Nanobody mutations against an RCK N-terminal domain-containing protein

A surface that mixes helices and loops poses a chemical problem: a binder must cover hydrophobic side chains without stranding the charges and backbone groups between them. Here that surface belonged to an RCK N-terminal domain-containing protein from Flavobacterium urocaniciphilum, possibly just one domain of it, and the binder was a 113-residue nanobody. Every structure and binding verdict below came from computation, not experiment.

Target sequence: MVAMFFYKMIFMRNVYVYDKKKYFYFFLRKRLINDFNLLRINESEMLNFKSTNNNDICIFVLNDVIDAIDFIKFNSLFKDRIIICTEKKYIHEEFNILLKNKSVDISKLKNGFVQDLLFKINKLITY

Starting nanobody: QVQLQESGGGLVQPGGSLRLSCAASGTILSVRNVGWYRQAPGKERELVASITSKGIPAYAESVEGRFTISRDNVKNTLYLQMNSLKPEDTAMYYCRDFNTNSWGQGTQVTVSS

A model of the two together, with the target as the first chain:
Amino acid sequence: MVAMFFYKMIFMRNVYVYDKKKYFYFFLRKRLINDFNLLRINESEMLNFKSTNNNDICIFVLNDVIDAIDFIKFNSLFKDRIIICTEKKYIHEEFNILLKNKSVDISKLKNGFVQDLLFKINKLITY
Amino acid sequence: QVQLQESGGGLVQPGGSLRLSCAASGTILSVRNVGWYRQAPGKERELVASITSKGIPAYAESVEGRFTISRDNVKNTLYLQMNSLKPEDTAMYYCRDFNTNSWGQGTQVTVSS
């Protein structure tokens, strides 16, 4: 137990999750806690969030286009190591083109979004 | 420290099947995010399939429905079952442990008539 916890802290990739409603963070944590060090950023923490490790990845839940300004800040901070997750098809379509296939449609009606997200996270893990 | 060894590559006709294996030592695959990459001549390595510690698989669009990733935790071995092979699947295939950033030496798959 203790050795496994220590190993997780040293060798697990940090994946930050920005989710205003926090439902998606808990969904991911339940499935991915043993594979990634999942770190939630809430709305108040976002204002003071200033720097990342060069290998950190961000999952940004974007369901309202007005929040695209916050996305621009995080995309810069994470140096394009960011994936948009959205329940809105029109947001997914626009940002998937803009970000060169780094958007995931997480609506309840689309099968396979967890697998799609995992593939995209793993693609961002560099050598 | 971590050692990954691929096997099972070879020459196969279009439409054929192969099963790749990646035997691991110095790591425990059951608690790892692991996967298969491939590299065709003159191209960059590309992710083909991955599987999480909880057994959630993910696939590149180009292989979904034809390839299946799996893991045998008793044998500490990662597998890639490749069906309905096409000439564009010709590449050197590598396994990777994402947690330790470890790679195998690769195994060649050639799909040709």

Residues were numbered sequentially along each chain, not by an antibody scheme. Each step mutated the template, meaning the best nanobody so far, and was compared with it.

Step 1 changed S to T at position 50 in CDR2, and F to W at 98 and T to P at 100 in CDR3. S50 had hydrogen-bonded to target N122, F98 had packed against target N122 and I125, and T100 had no stable contact. The variant was inferior by the score. T50 touched N122 without the bond, W98 lay against target F11 and M12 instead, and binder R96 lost a bond to the I125 backbone. Loosening the hold on that helix probably hurt.

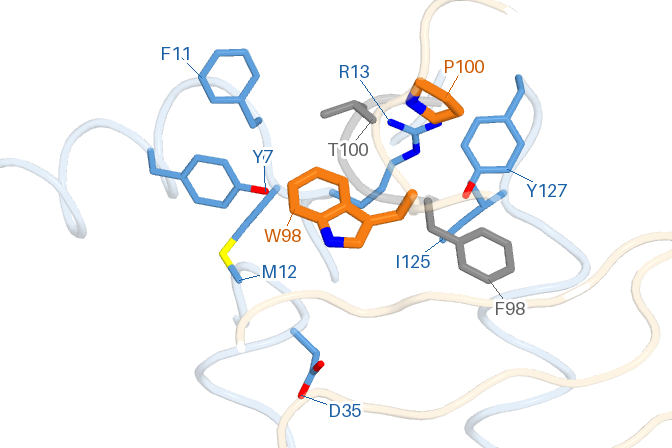
F to W at 98 and T to P at 100 near target F11, M12 and I125, with old side chains gray, new ones orange and target residues blue. These views use one predicted model apiece and draw its polar contacts as dashes; the description keeps to bonds found in a majority of the models.

Step 2 introduced N to D at position 33 in CDR1, N to D at 99 and T to S at 100. N33 had hydrogen-bonded to target N122, N99 had grazed target F11, M12 and D35, and T100 was free. This was predicted to weaken binding greatly, and no reliable pose emerged. Two new carboxylates near D35 may have been repelled.

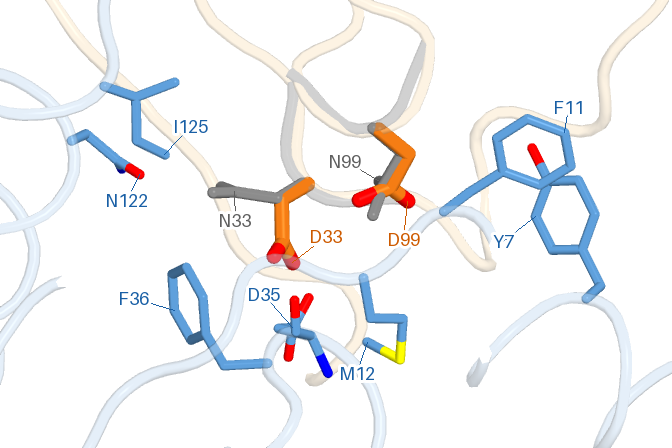
N to D at 33 and 99, overlaid on the template pose near target D35 and N122.

Step 3 made one mutation, Y to F at position 59 in CDR2, where tyrosine had brushed target F119. Removing the hydroxyl was predicted to strengthen binding, and the variant became the template. F59 still only brushed F119, and binder R32 stopped packing against target Y7, so the contacts did not explain the gain.

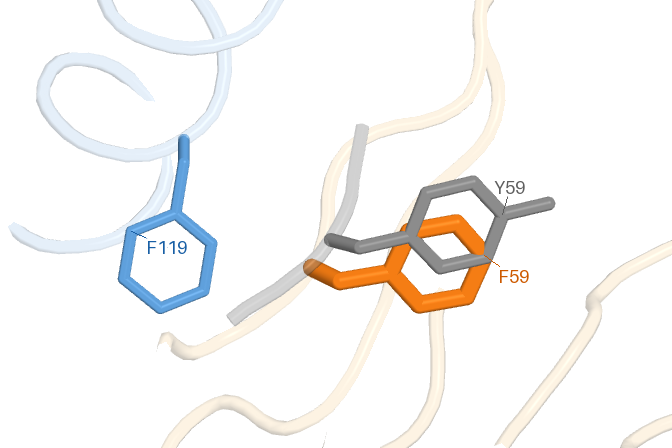
Y to F at 59 beside target F119.

Step 4 changed CDR2 with S to Y at position 53, K to Q at 54 and A to S at 58. S53 had bonded to target D35 through side chain and backbone, K54 had bonded to the target K30 backbone, and A58 had rested on target Q115, L118 and F119. A much weaker binder was expected. With no dependable pose, the cause stayed unclear.

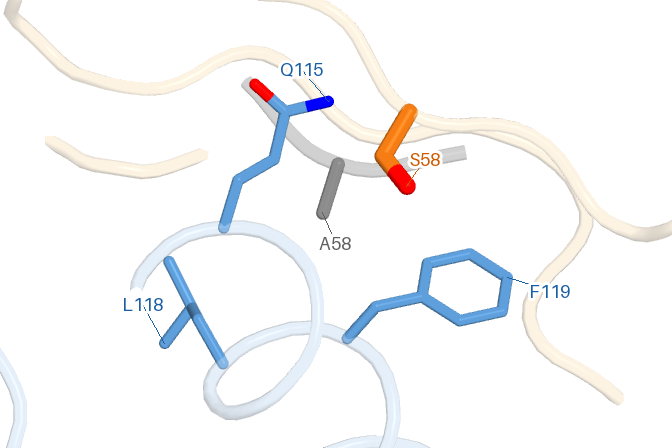
A to S at 58 beside target Q115, L118 and F119.

Step 5 combined S to V at position 50, F to E at 98 and T to S at 100. S50 and F98 had both engaged target N122, F98 also covered target I125, and T100 had no lasting partner. The result was far inferior by the score and could not be placed confidently. Valine cannot supply serine's hydrogen bond, and glutamate probably made a poor cover for I125.

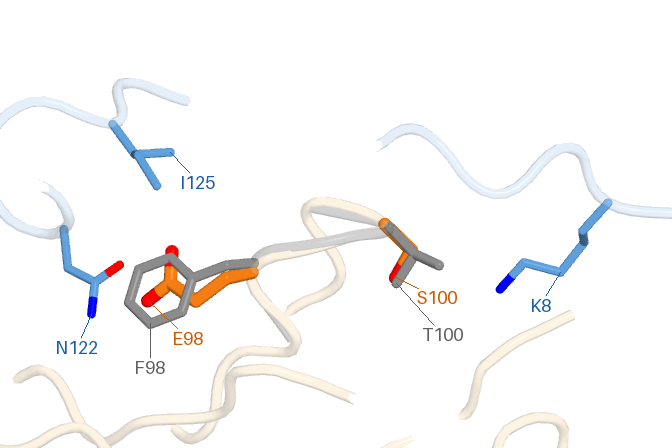
F to E at 98 and T to S at 100, overlaid on the template pose near target K8, N122 and I125.

Step 6 brought R to G at position 32 in CDR1, N to D at 33 and S to T at 53. R32 had skimmed target I10 and D35, while N33 and S53 had bonded to target N122 and D35, respectively. Predicted binding weakened sharply, leaving no trustworthy pose. D33 had now appeared in two such variants, consistent with repulsion from D35, though it was never tested alone.

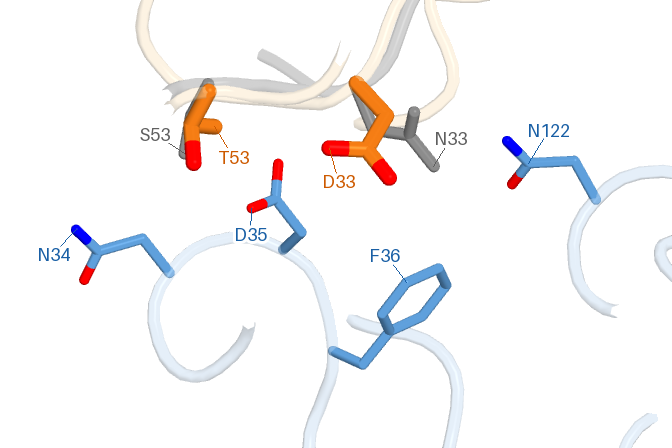
N to D at 33 and S to T at 53, overlaid on the template pose near target D35 and N122.

Step 7 isolated K to Q at position 54, whose lysine had bonded to the target K30 backbone. The score was essentially unchanged, and the template stayed. Q54 made only glancing contact with target K30, R31, N34 and D35, suggesting that the lysine's charge and bond were dispensable.

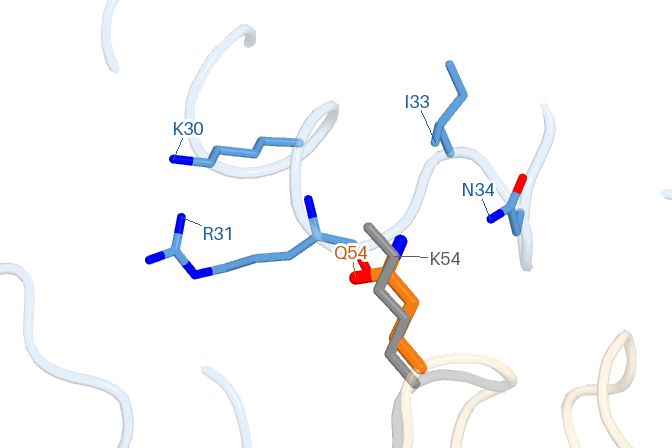
K to Q at 54 near target K30, R31 and N34.

Step 8 tried A to M at position 58, F to V at 98 and N to I at 101 in CDR3. A58 had sat against target Q115, L118 and F119, F98 against target N122 and I125, and N101 lightly against target T126 and Y127. The variant was expected to be a far weaker binder, and its pose was uncertain. Methionine may have crowded the helix while valine covered too little of it.

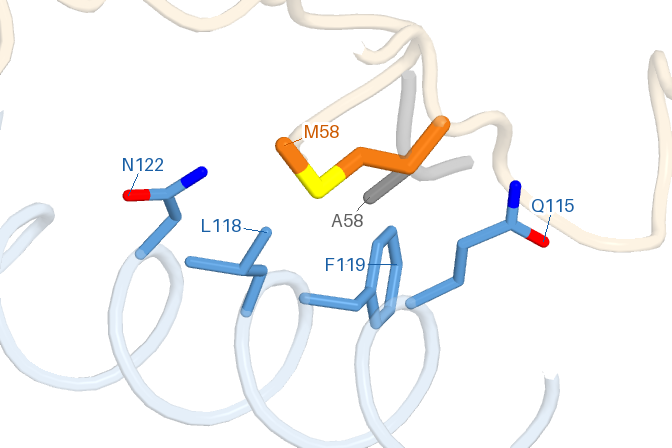
A to M at 58 beside target Q115, L118 and F119.

Step 9 made I to P at position 56 in CDR2, R to I at 96 in CDR3 and N to A at 101. I56 had packed against target L118, R96 had bonded to the backbone of target I125 and T126, and N101 had grazed target T126 and Y127. By the score, this was much inferior. The nanobody shifted, P56 met target Q115, and I96 and A101 made only faint contacts. Binder P57 gained a backbone bond to Q115, but framework A60 and W103 lost their packing and K54 its bond, which probably outweighed it.

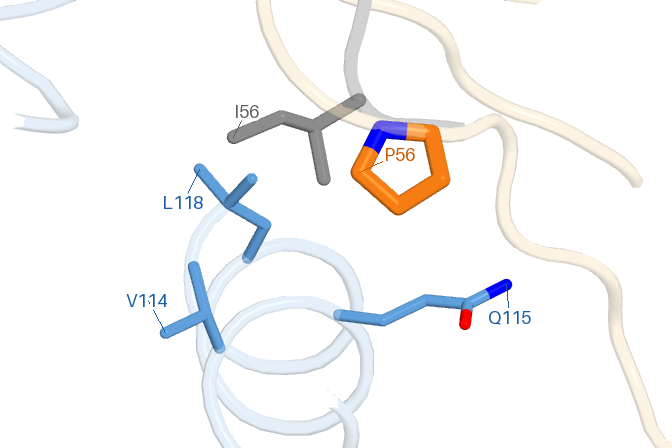
I to P at 56 near target V114, Q115 and L118.

Step 10 changed S to D at position 50, S to K at 53 and R to S at 96. The old residues had hydrogen-bonded to target N122, D35 and the I125 and T126 backbone, respectively. The mutations were predicted to weaken binding severely, and no credible pose remained. Disturbing three polar attachments together may have been too much.

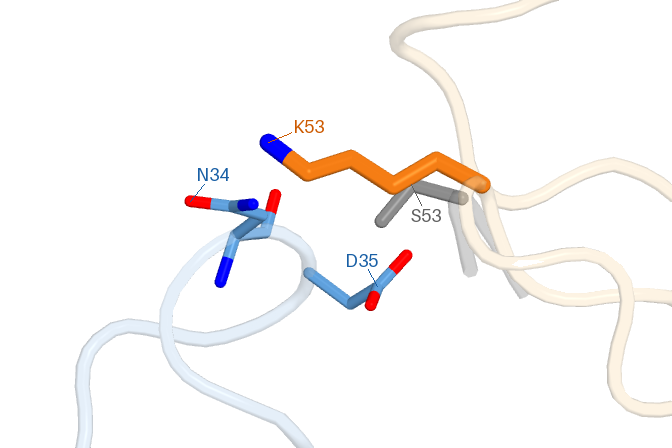
S to K at 53, overlaid on the template pose near target N34 and D35.

Step 11 combined N to T at position 33, I to L at 56 and P to T at 57. N33 had bonded to target N122, I56 had leaned on target L118, and P57 had brushed target Q115. A much weaker binder was expected. T33 bonded to target D35 instead, L56 and T57 kept their predecessors' contacts, and binder N99 gained a bond to the target F11 backbone. Binder R45 and R96 lost contacts with target Y127 and T126, so the new loop bonds apparently did not repay losses around the target's C-terminus.

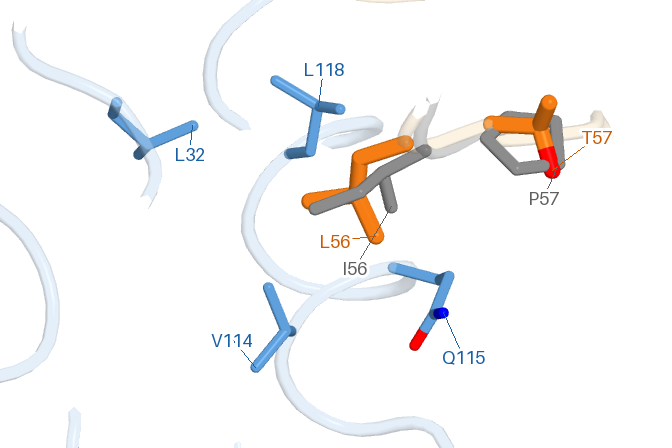
I to L at 56 and P to T at 57 near target Q115 and L118.

Step 12 introduced N to M at position 33, R to S at 96 and T to F at 100. N33 had bonded to target N122, R96 to the target I125 and T126 backbone, and T100 to nothing. The variant proved inferior by the score. M33 packed against target D35 and F36, but neither S96 nor F100 found a stable partner. Leaving the helix end unengaged was a plausible cost.

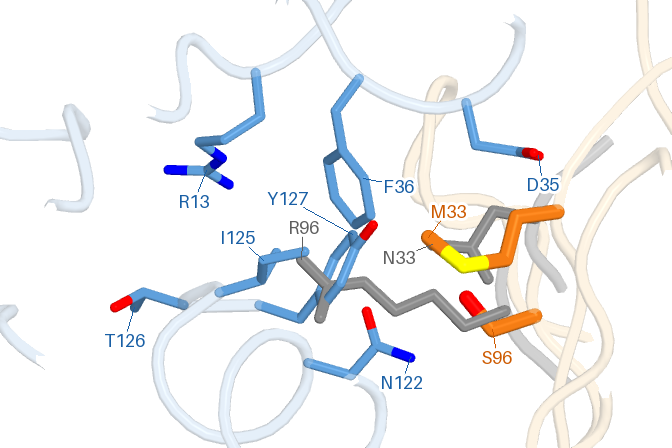
N to M at 33 and R to S at 96 near target D35, F36, I125 and T126.

Step 13 made R to I at position 32, F to N at 59 and T to L at 100. R32 had skimmed target I10 and D35, F59 had brushed target F119, and T100 was unengaged. Weaker binding was predicted, although I32 and L100 both packed against target Y7, L100 also reached target F11, and N59 still brushed F119. The contacts gave no clear reason, though losing the helpful F59 may have mattered.

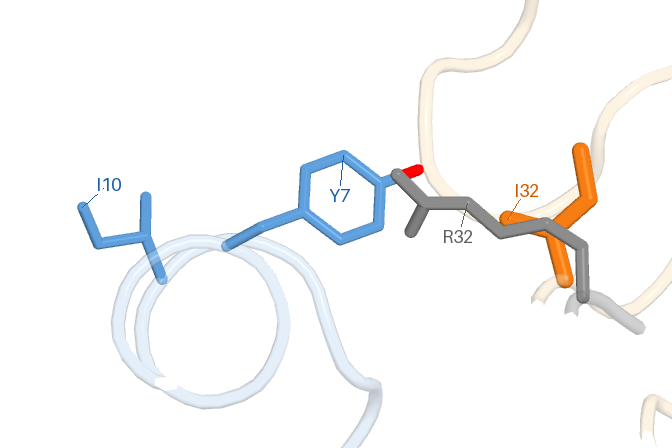
R to I at 32 near target Y7 and I10.

Step 14 changed N to L at position 33, T to S at 52 in CDR2 and A to S at 58. N33 had bonded to target N122, T52 had packed against target D35 and L118, and A58 against target Q115, L118 and F119. This variant was superior by the score and became the template. L33 packed against D35, N122 and target F36, S52 made lighter contact, and S58 kept L118 and F119. Binder I56 and P57 gained packing on target R31 and Q115, while R96 lost its I125 bond. Better nonpolar coverage may have helped, but no mutation could be credited alone.

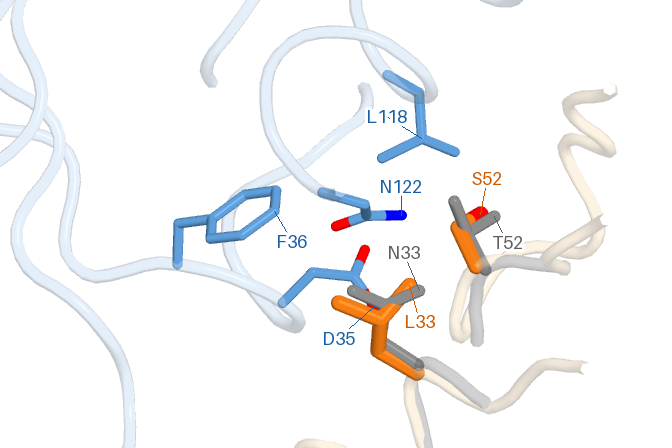
N to L at 33 and T to S at 52 near target D35, F36, L118 and N122.

Step 15 tried R to S at position 32, L to N at 33 and R to K at 96. R32 had grazed target I10 and D35, L33 had covered target D35, F36 and N122, and R96 had bonded to the target T126 backbone. The combination was predicted to weaken binding. N33 regained its N122 bond, K96 bonded to both target I125 and T126, and binder Y37 and N99 added bonds. However, F36 lost its contact with position 33, and binder I56, P57 and S58 each lost some packing. Here packing seemed worth more than extra hydrogen bonds.

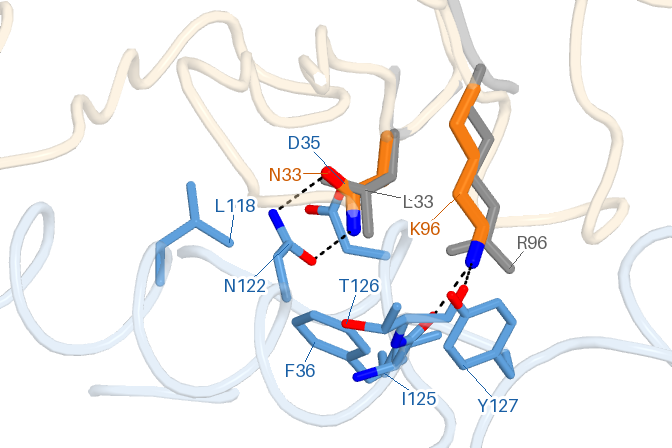
L to N at 33 and R to K at 96 near target F36, N122, I125 and T126.

Step 16 introduced S to Y at position 58, T to R at 100 and S to R at 102 in CDR3. S58 had nestled against target L118 and F119, while T100 and S102 had lightly touched target K8, and T100 also target I10. The variant was expected to be a far weaker binder and had no reliable pose. Tyrosine may have been too bulky, and the arginines may have been repelled by K8.

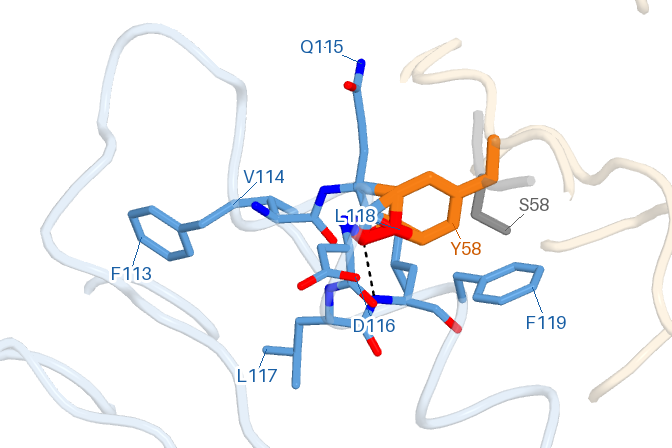
S to Y at 58 near target Q115, L118 and F119.

Step 17 combined S to Y at position 53, K to Q at 54 and R to F at 96. S53 had bonded to target D35, K54 had bonded to the target K30 backbone and packed against target R31, and R96 had bonded to the target T126 backbone. These mutations were predicted to strengthen binding and were carried into the template. Y53 kept the backbone bond to D35 and packed against target N34, Q54 preserved lysine's contacts, and F96 rested on T126. Binder L33 gained a backbone bond to D35 and reached target L118 while leaving N122, and binder I56 left Q115 and L118. Y53, Q54 and S58 had fared badly together in step 4, so their value apparently depended on other residues, perhaps L33, S52 or F96.

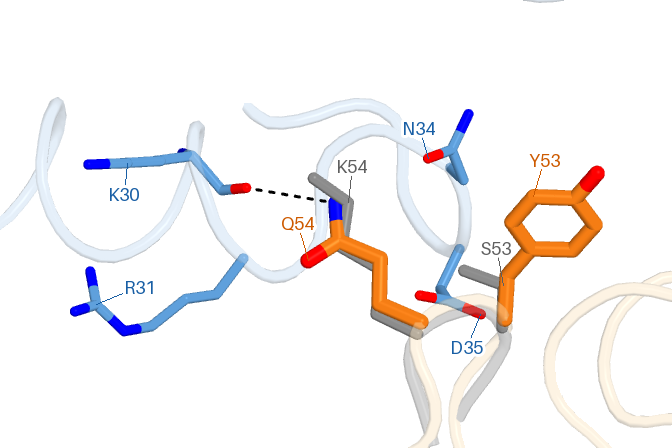
S to Y at 53 and K to Q at 54 near target K30, R31, N34 and D35.

Step 18 made Y to N at position 53, S to T at 58 and F to I at 98. Y53 had engaged target N34 and D35, S58 target L118 and F119, and F98 target N122 and I125. The score marked this variant as far inferior, and its placement was unreliable. Removing two contacting rings while adding a branch at 58 probably spoiled the fit.

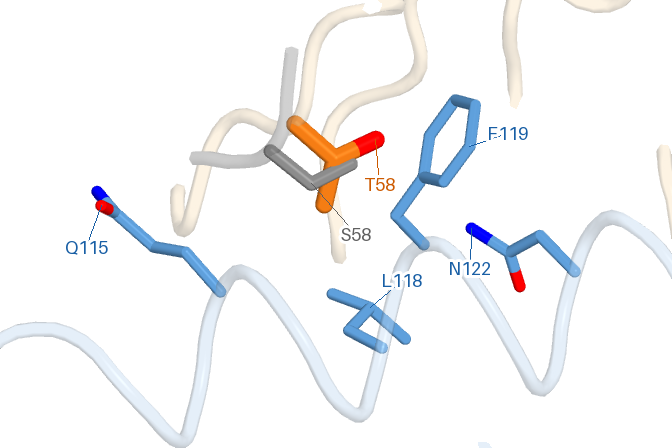
S to T at 58 beside target L118 and F119.

Step 19 changed R to E at position 32, S to P at 58 and N to L at 99. R32 and N99 had both grazed target M12 and D35, R32 also target N34, and S58 had packed against target L118 and F119. A large weakening of binding was predicted, with no convincing pose. Glutamate may have been repelled by D35, or proline may have distorted CDR2.

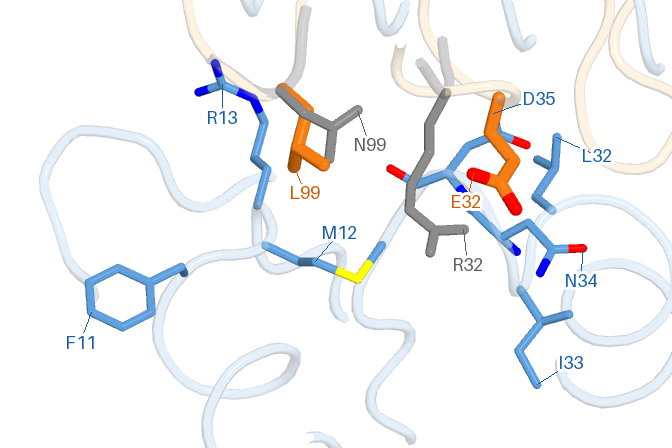
R to E at 32 and N to L at 99, overlaid on the template pose near target M12, N34 and D35.

The best design overall came from step 17 and carried L33, S52, Y53, Q54, S58, F59 and F96 in place of the starting residues. It was far superior to the start by the score, and its interface was predicted with confidence.

Final nanobody: QVQLQESGGGLVQPGGSLRLSCAASGTILSVRLVGWYRQAPGKERELVASISYQGIPSFAESVEGRFTISRDNVKNTLYLQMNSLKPEDTAMYYCFDFNTNSWGQGTQVTVSS

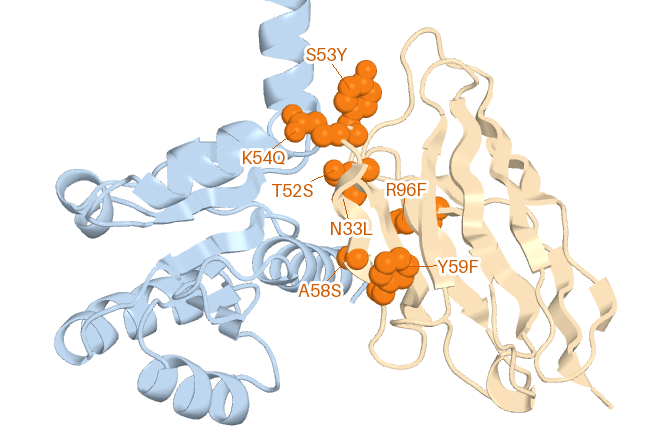
The final complex, with the target pale blue, the nanobody pale orange and side chains that differ from the start as orange spheres.

The predictions favored a binder that spanned the target's C-terminal helix and the loop around its D35. Along the helix, they favored a small hydrogen-bonding serine at binder position 50 for target N122, phenylalanine at 98 over target N122 and I125, and alanine or serine at 58 against target L118 and F119. Framework L47 and A60 also covered target F119, while binder F96 and Y37 met target T126. Near the loop, the preferred combination was hydrophobic L33 against target F36, aromatic Y53 against target N34, and backbone bonds from both to target D35. Binder Q54 and I56 met target R31, P57 met target Q115, and N101 bonded to target R13. Phenylalanine was preferred to tyrosine at 59, the only gain traced to a single mutation.

The predictions disfavored new acidic residues near target D35, anything larger than serine at binder position 58, and replacement of binder S50 or F98. Those warnings all came from grouped mutations, so they remained inferences, and a mutation that fared badly on one template could still suit another.